The target was a response regulator from Pseudomonas, with this sequence: MENTLVLIIEDEPSLREFLVTLVEDIGGCAVAVDTVDAGLSLLPGQPWNLLVTDVNTPGRGDGWDVAWAAYKQDATLPVLVTSGGNGDLNGTLPPTALFVSKPWSLEQMTALLESRLCRTDAERQHAFQAPEA

The starting design was a helical minibinder of 66 residues: MSPLFKNAKEAQEFMKNHKPDSEEFFEAWDVVMEYVEENPAALFDPEFLQVLIKRYKAAREYRKQR

Folding the sequences together gives this model.
Amino acid sequence: MENTLVLIIEDEPSLREFLVTLVEDIGGCAVAVDTVDAGLSLLPGQPWNLLVTDVNTPGRGDGWDVAWAAYKQDATLPVLVTSGGNGDLNGTLPPTALFVSKPWSLEQMTALLESRLCRTDAERQHAFQAPEA
Amino acid sequence: MSPLFKNAKEAQEFMKNHKPDSEEFFEAWDVVMEYVEENPAALFDPEFLQVLIKRYKAAREYRKQR
């Protein structure tokens, strides 16, 4: 199963890199940017399998904007929208989007990524694990 | 039968100062990852997370280069 391409929008550098590493560890490929505006520019250029976006990033757009843009472009593209505070706005998400409240756990995020990317349980057991003995 | 590391802070400090080439390193890793699972806020502490990612990537590179 190849062709698992994830667009990640996260402005905090450490969390952005963590999400990329997590996607790679479960067998996917990630492209990560630090603003919704950058994510909006990349959205039409690739056959994305998942969009993961923060709600608030520097610039003009927000995670709701990119979630709706993704839906208009491809009504089958799943979206994970994350926030510490702004996720309570009812009626602002497309049908393909799920809201994930921060702080989310490693187990929670891994399960969401795998379910959206259709990974088997055996393939996901080594995310952030030490090399085998 | 004592644990090698009594908490995530001690384990992470060990990982910070040692190459990823020993069972002690990987025992420290397991302690840190258990802490992360029990304490989701740790993933949102930039300094904690930065060290975690850096040492994990170093361990992956060490394994690939042997």
């Amino acid at each position: 199963m190849e062709n698992t391409l994830v667009l990640i929008i996260e402005d905090e550098p450490s969390l952005r890199e963590f999400l990329v590493t997590l996607v790679e560890d479960i067998g996917g490929c990630a492209v990560a940017v630090d603003t919704v505006d950058a994510g909006l520019s990349l959205l039409p250029g690739q056959p994305w399998n998942l969009l993961v976006t923060d709600v608030n990033t520097p610039g003009r757009g927000d995670g709701w904007d990119v979630a709706w843009a993704a839906y208009k472009q491809d009504a089958t593209l799943p979206v994970l929208v994350t926030s510490g505070g702004n996720g309570d706005l009812n009626g602002t998400l497309p049908p393909t989007a799920l809201f994930v409240s921060k702080p989310w756990s490693l187990e929670q995020m891994t399960a969401l990524l795998e379910s959206r990317l259709c990974r088997t349980d055996a393939e996901r057991q080594h995310a952030f694990q030490a090399p085998e003995a | 039968m004592s644990p090698l590391f009594k908490n995530a802070k001690e384990a992470q400090e060990f990982m910070k100062n040692h190459k990823p080439d020993s069972e002690e390193f990987f025992e420290a890793w397991d302690v840190v990852m258990e802490y992360v699972e029990e304490n989701p806020a740790a993933l949102f502490d930039p300094e904690f997370l930065q060290v975690l990612i850096k040492r994990y990537k170093a361990a992956r590179e060490y394994r690939k280069q042997r």

The site combined a target helix, running from S14 past F18 to D25, with the neighbouring K102 to E107 segment. Binder helix 3 placed P40, L43 and F44 against that segment, while helix 4 laid L49, I53 and Y56 along the target helix and paired K57 and R60 with its acidic side chains. The binder also reached the target's tail, around F128 and P131. Every structure and every effect on binding described here was predicted by computation, not measured. Each candidate was made from the best design so far, the reference, and compared with it.

The first candidate combined P40T, L49V, I53K and R63I, and it ranked far lower than the start. It could not be placed reliably on the target, so only the old contacts offered clues. Binder L49 and I53 had both covered target F18, P40 had rested on P103 and S105, and R63 had reached P131. Shortening one hydrophobic side chain beside F18 and making another charged was plausibly costly.

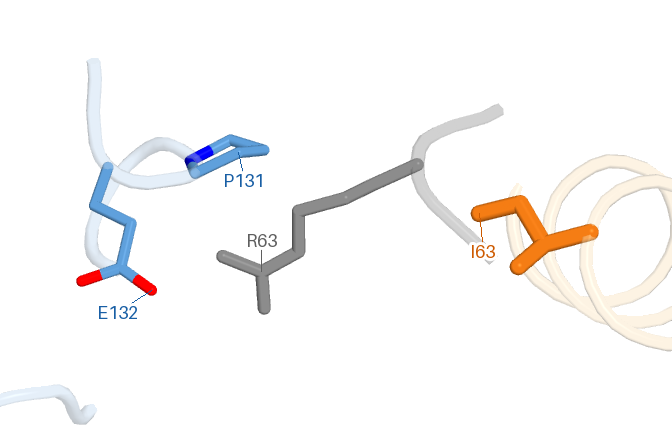
R63I near target P131 and E132, with the candidate laid onto the earlier pose, the old side chain in gray, the new one in orange and target residues in blue. Throughout, dashed lines are the polar contacts of just the one model drawn; only those that persist from model to model count as bonds in the text.

With L52F, K54P, K57R and K64R, the modelled interface improved, and this became the reference. Binder L52 had made no stable contact, whereas the larger phenylalanine reached target F18. R57 traded the lysine's salt bridge to target E17 for one to E24 and hydrogen-bonded to T21, while R64 newly engaged D25. Position 54 stayed off the interface. Binder Y56 also gained target F18 and L22, as F26 and R63 let go of P131. Fuller aromatic packing around F18 was an attractive explanation, though no mutation was tested alone.

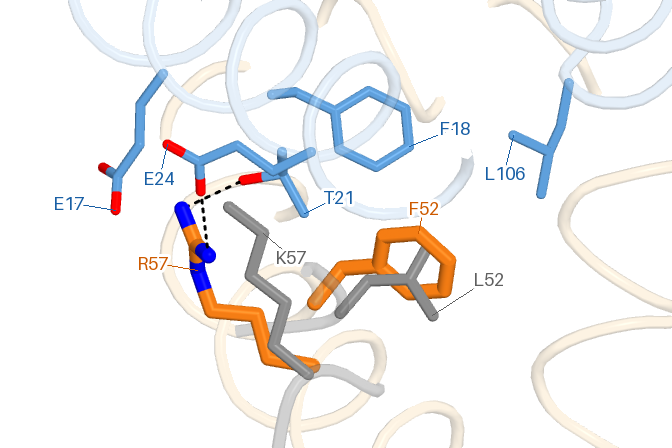
K57R and L52F among target E17, F18, T21, E24 and L106, with the old binder laid onto the new pose.

M33L with P46K left the ranking about level, and neither was kept. The leucine only grazed target L106, which the longer methionine had pressed against. The lysine lay against target E12 much as the proline had, without forming the salt bridge their opposite charges might suggest.

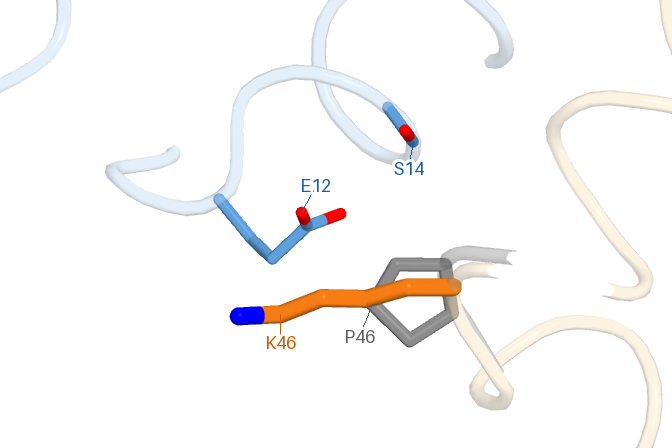
P46K beside target E12 and S14.

Next came E37Q, A41L, L43N and F44Y, which together were predicted to be very harmful. No dependable binding mode emerged. In the reference, binder L43 sat among target F18, W104 and L106, and F44 lay against L15 and K102 to W104. Both mutations brought polar groups into largely nonpolar packing, making them likelier culprits than the peripheral changes at 37 and 41.

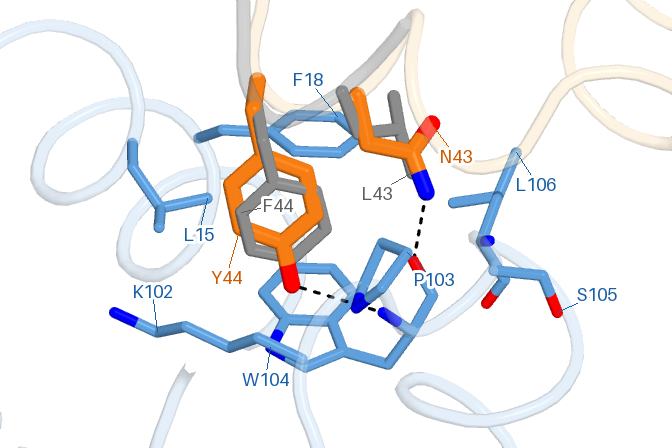
F44Y and L43N with target L15, F18 and K102 to L106.

Predicted affinity for the candidate carrying E37R, F44L, I53M and R64I was much lower, and its placement was uncertain. Arginine at 37 should have suited the nearby target E107, but the set also removed the F44 ring from the loop, altered a contact with target F18 and took away the charge that paired R64 with target D25. These costs could not be separated.

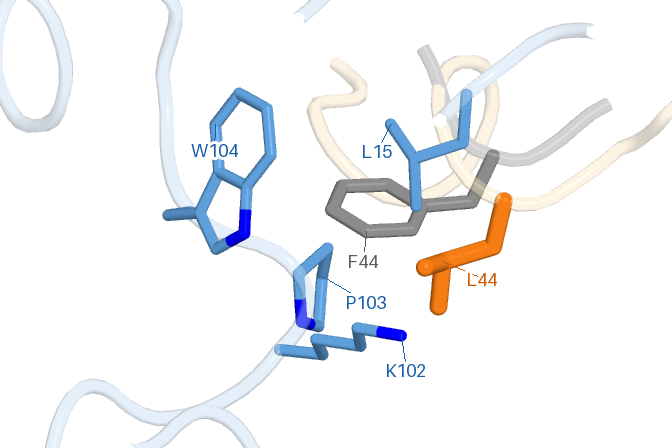
F44L against target L15, K102, P103 and W104.

E37A and E61D were predicted to be harmless but no help, so the reference stood. Binder E37 had hydrogen-bonded to the backbone of target E107 while holding its own negative charge close to that glutamate. Alanine gave up both the bond and the repulsion, which may have cancelled. Position 61 had no lasting contact either way, and the salt bridges from binder R57 to target E24 and from R60 to D25 dropped out.

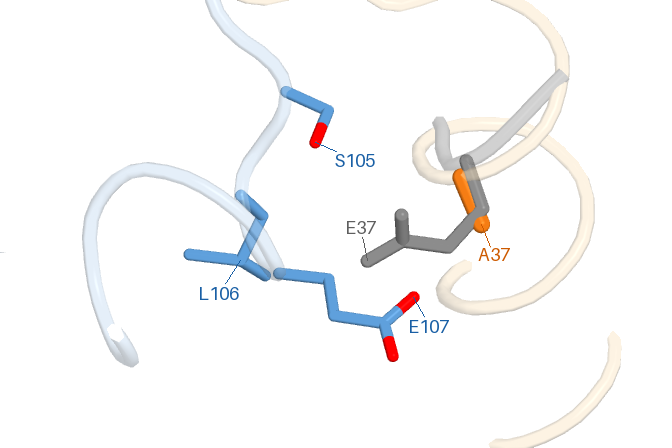
E37A next to target S105, L106 and E107.

When E37Q was paired with F44W, the modelled interface deteriorated sharply, leaving no trustworthy pose. Since binder position 37 had just tolerated alanine, suspicion fell on the tryptophan. Its double ring was probably too bulky for the space that phenylalanine filled between target L15 and the K102 to W104 loop.

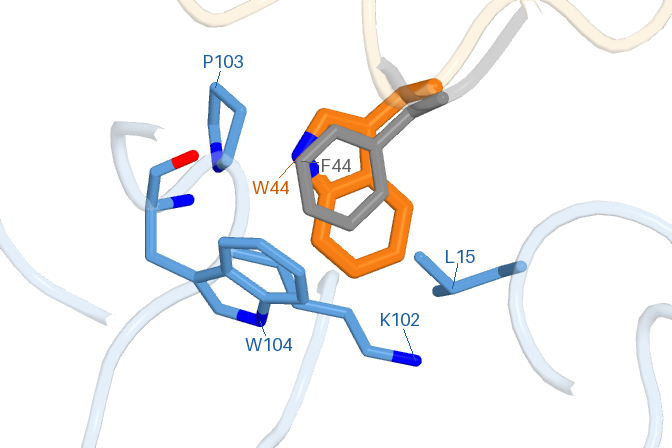
F44W with target L15 and K102 to W104.

E37A returned alongside A59V, and this candidate ranked higher and became the reference. The alanine again withdrew from target E107, position 59 made no persistent contact before or after, and binder R64 lost its salt bridge to target D25. The contacts did not explain the gain. The earlier neutral result with E37A hinted at a role for the valine, perhaps within the binder itself.

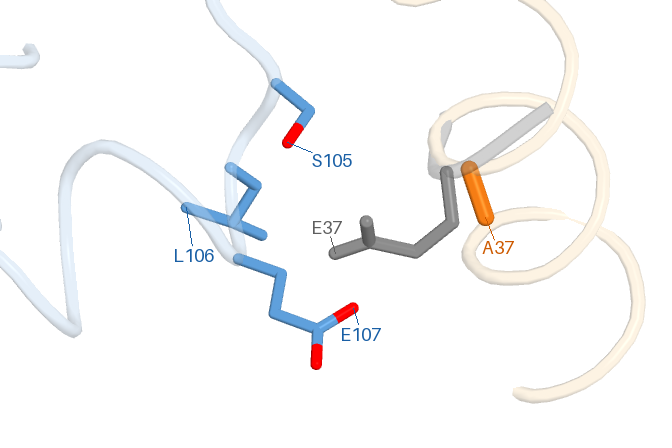
E37A and the target stretch from S105 to E107.

The combination of L43V, I53W, Y56M and R57K ranked far lower and yielded no convincing complex. Binder L43, I53 and Y56 had all bordered target F18, with Y56 also hydrogen-bonding to D25, while R57 now bridged to E17 and bonded to T21. Reshaping so much of the surface around F18 at once presumably spoiled the fit.

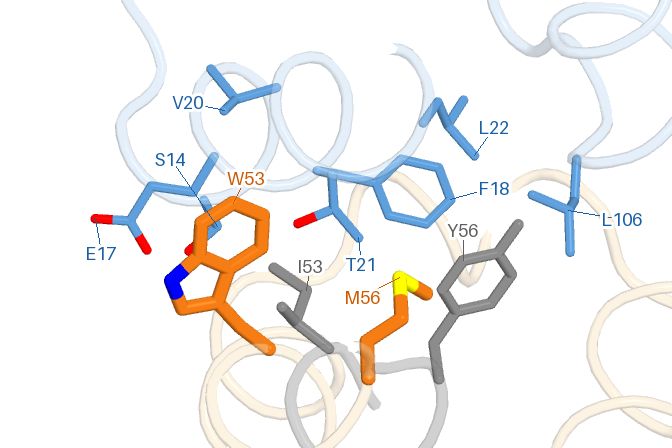
Y56M and I53W facing target E17, F18, T21, L22 and L106.

I53T with Y56F made little difference to predicted affinity and was not carried forward. Threonine kept the contact with target F18 and touched T21 in place of E17. Phenylalanine lost the hydrogen bond to target D25 but retained the tyrosine's packing and added L106, suggesting that the ring mattered more than its hydroxyl.

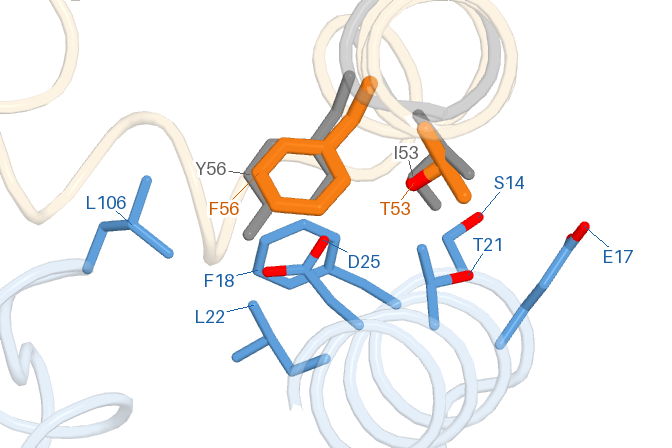
Y56F and I53T with target E17, F18, T21, L22, D25 and L106.

Under A41F, P46Q, Y56V and R57H, the modelled interface deteriorated badly. There were local gains, as binder F41 settled on target P103 and Q46 hydrogen-bonded to E12. However, V56 met target F128 in place of F18, T21, L22 and D25, and H57 only skimmed E17 and T21, where arginine had made a salt bridge and a hydrogen bond. The additions at the rim apparently could not make up for a loosened hold on the target helix.

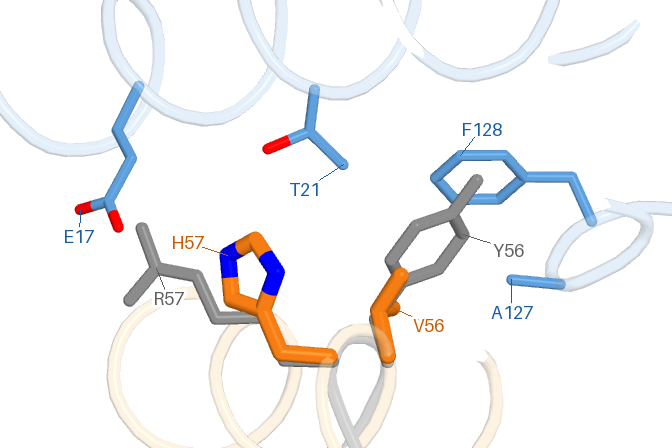
Y56V and R57H near target E17, T21, A127 and F128, with the old binder laid onto the new pose.

A candidate with P46A and R64L ranked about the same as the reference, which was retained. Alanine brushed target E12 and S14, where proline had sat more firmly on E12. Binder R64 no longer had a steady partner, and leucine found none. Neither original side chain seemed essential.

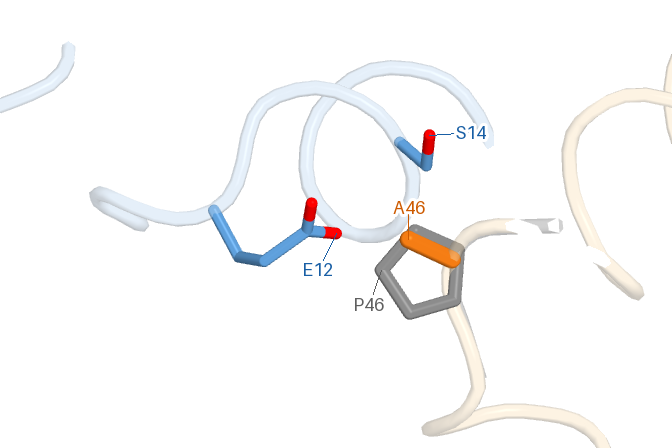
P46A near target E12 and S14.

P40A and R57Y lowered predicted affinity. Alanine preserved the proline's contacts with target P103 and S105, and tyrosine still hydrogen-bonded to T21, but it could not replace the salt bridge to E17. Binder M33 also lost target L106, and Y56 lost L22. Removing a positive charge from beside this acidic helix was a reasonable suspect, although the proline's rigidity may have counted too.

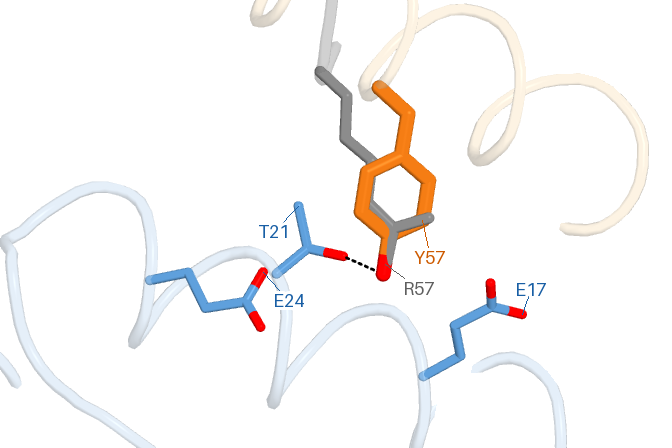
R57Y alongside target E17, T21 and E24.

F44Y, this time with Q50L, was predicted to be strongly harmful. The tyrosine kept the phenylalanine's neighbours and even added hydrogen bonds to target W104, while position 50 gave up only a faint contact with S14. Elsewhere, binder P46 lost target E12 and L49 lost F18. Accommodating the hydroxyl may have shifted the binder enough to cost more in packing than the new bonds returned.

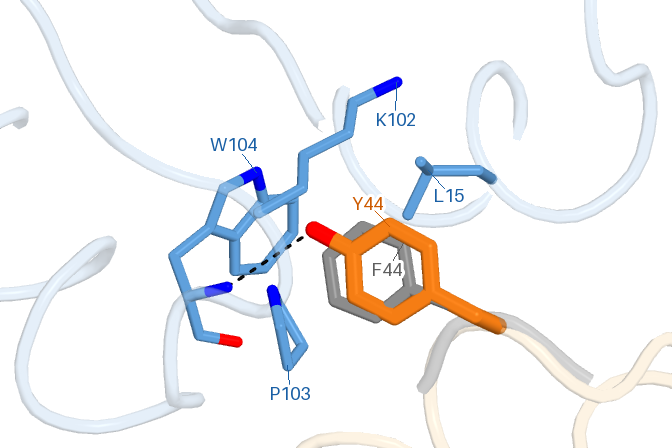
F44Y among target L15, K102, P103 and W104.

The set M33Y, P40R, F44Y and I53L ranked much lower, with no well-defined docking. Binder M33 had leaned on target L106, P40 on P103 and S105, and I53 on E17 and F18. Larger side chains at 33 and 40 could have crowded the target loop, and the result fitted the poor showing of the earlier candidates that replaced F44.

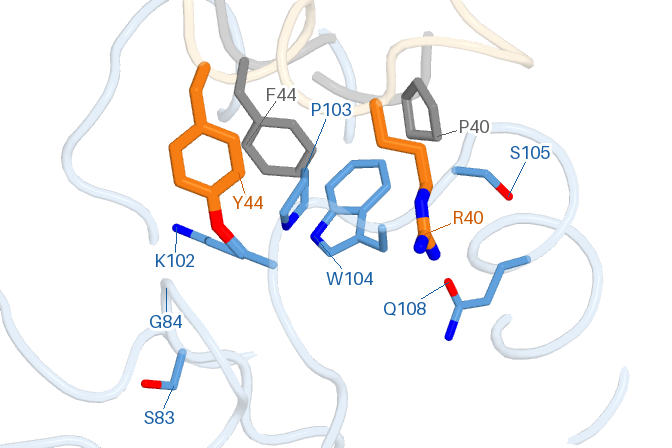
F44Y and P40R near target S83, G84, K102 to S105 and Q108.

With L43D and L49V, predicted affinity fell steeply and the binder's position became unreliable. Aspartate would put a charge where leucine had nestled among target F18, W104 and L106, a costly place to shed water. Valine would also shorten the reach of position 49 toward target S14, L15 and F18, so either mutation could have contributed.

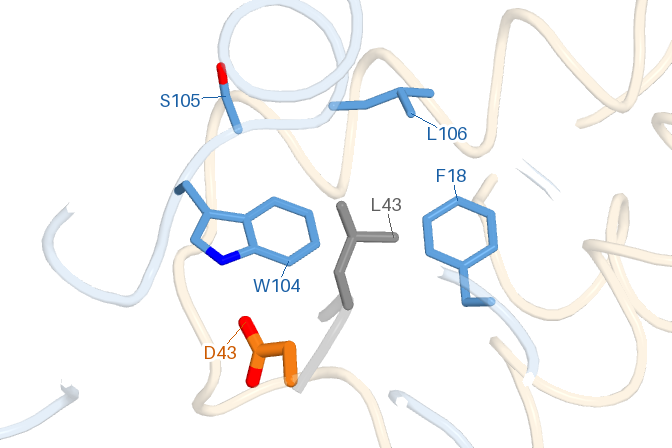
L43D with target F18, W104, S105 and L106, the candidate laid onto the earlier pose.

M33L together with R60A was predicted to be helpful, and both entered the reference. Leucine made lighter contact with target L106 than methionine had, and alanine gave up the arginine's salt bridge to target D25, scarcely reaching that residue. These thinner contacts did not account for the improvement. M33L had earlier been part of a neutral pair, which pointed tentatively to R60A, possibly through alanine's preference for helices.

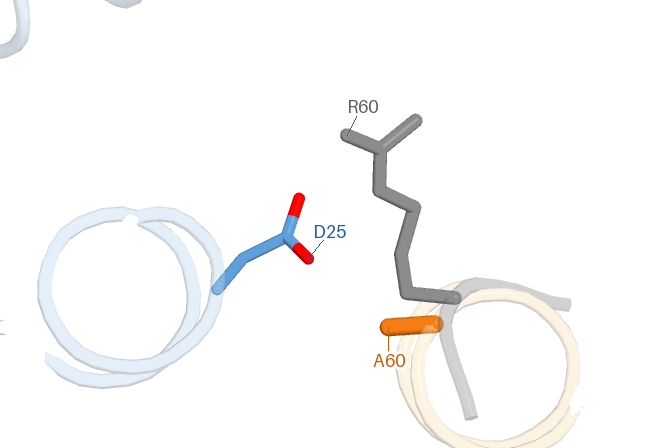
R60A opposite target D25.

I53T and R66Q left the ranking essentially unchanged and were not adopted. Threonine held the isoleucine's contacts with target E17 and F18 and added T21, while position 66 remained away from the interface. Binder R57, which paired with target E24 in this reference, switched to E17, suggesting that either glutamate could serve.

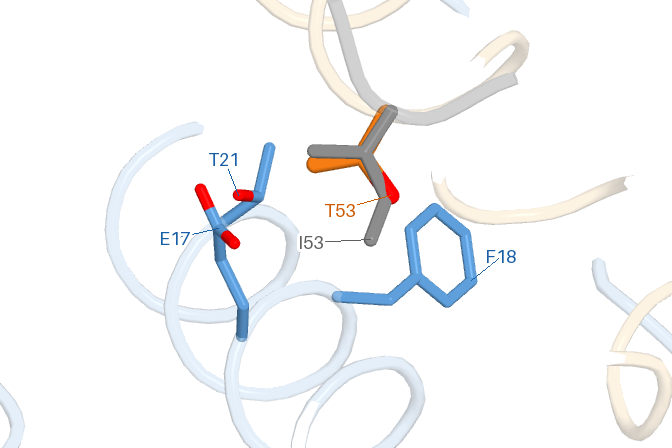
I53T beside target E17, F18 and T21, with the old binder laid onto the new pose.

The best design overall carried M33L, E37A, L52F, K54P, K57R, A59V, R60A and K64R. It ranked far higher than the start, and its interface was predicted with confidence. Its sequence was: MSPLFKNAKEAQEFMKNHKPDSEEFFEAWDVVLEYVAENPAALFDPEFLQVFIPRYRAVAEYRRQR

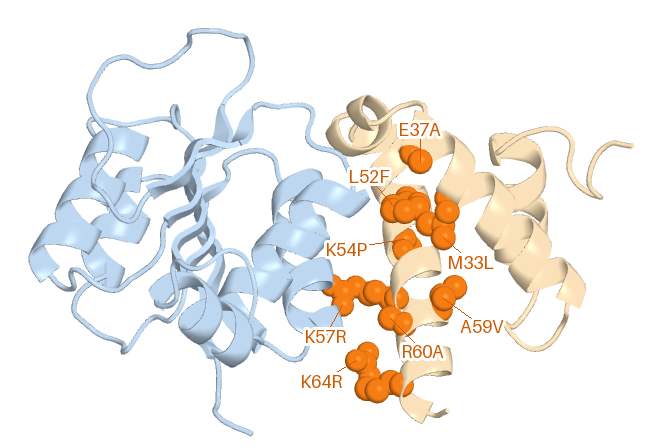
The whole final complex, with the target in pale blue, the binder in pale orange and the side chains that differ from the start as orange spheres.

For this target, the predictions favored a close-fitting hydrophobic surface around F18, built from binder L43, L49, F52, I53 and Y56, together with F44 against target L15 and the K102 to W104 loop. Every candidate that replaced L43, F44 or L49 ranked far lower, although always with other mutations present. The safest reading was to keep leucine at 43 and 49, avoiding shorter or polar side chains, and phenylalanine at 44, avoiding even leucine, tyrosine and tryptophan. Position 56 appeared to need an aromatic ring, with the hydroxyl optional. Position 53 accepted threonine as well as isoleucine, both beta-branched, while its other replacements appeared only in heavily mutated candidates that fared poorly.

Around that core, the predictions favored arginine at binder position 57, where it could hydrogen-bond to target T21 and reach either E17 or E24. Binder positions 33, 37, 46, 60 and 64 were more forgiving, and salt bridges to target D25 were dispensable. The trade to avoid was gaining a hydrogen bond or a rim contact at the expense of packing around target F18.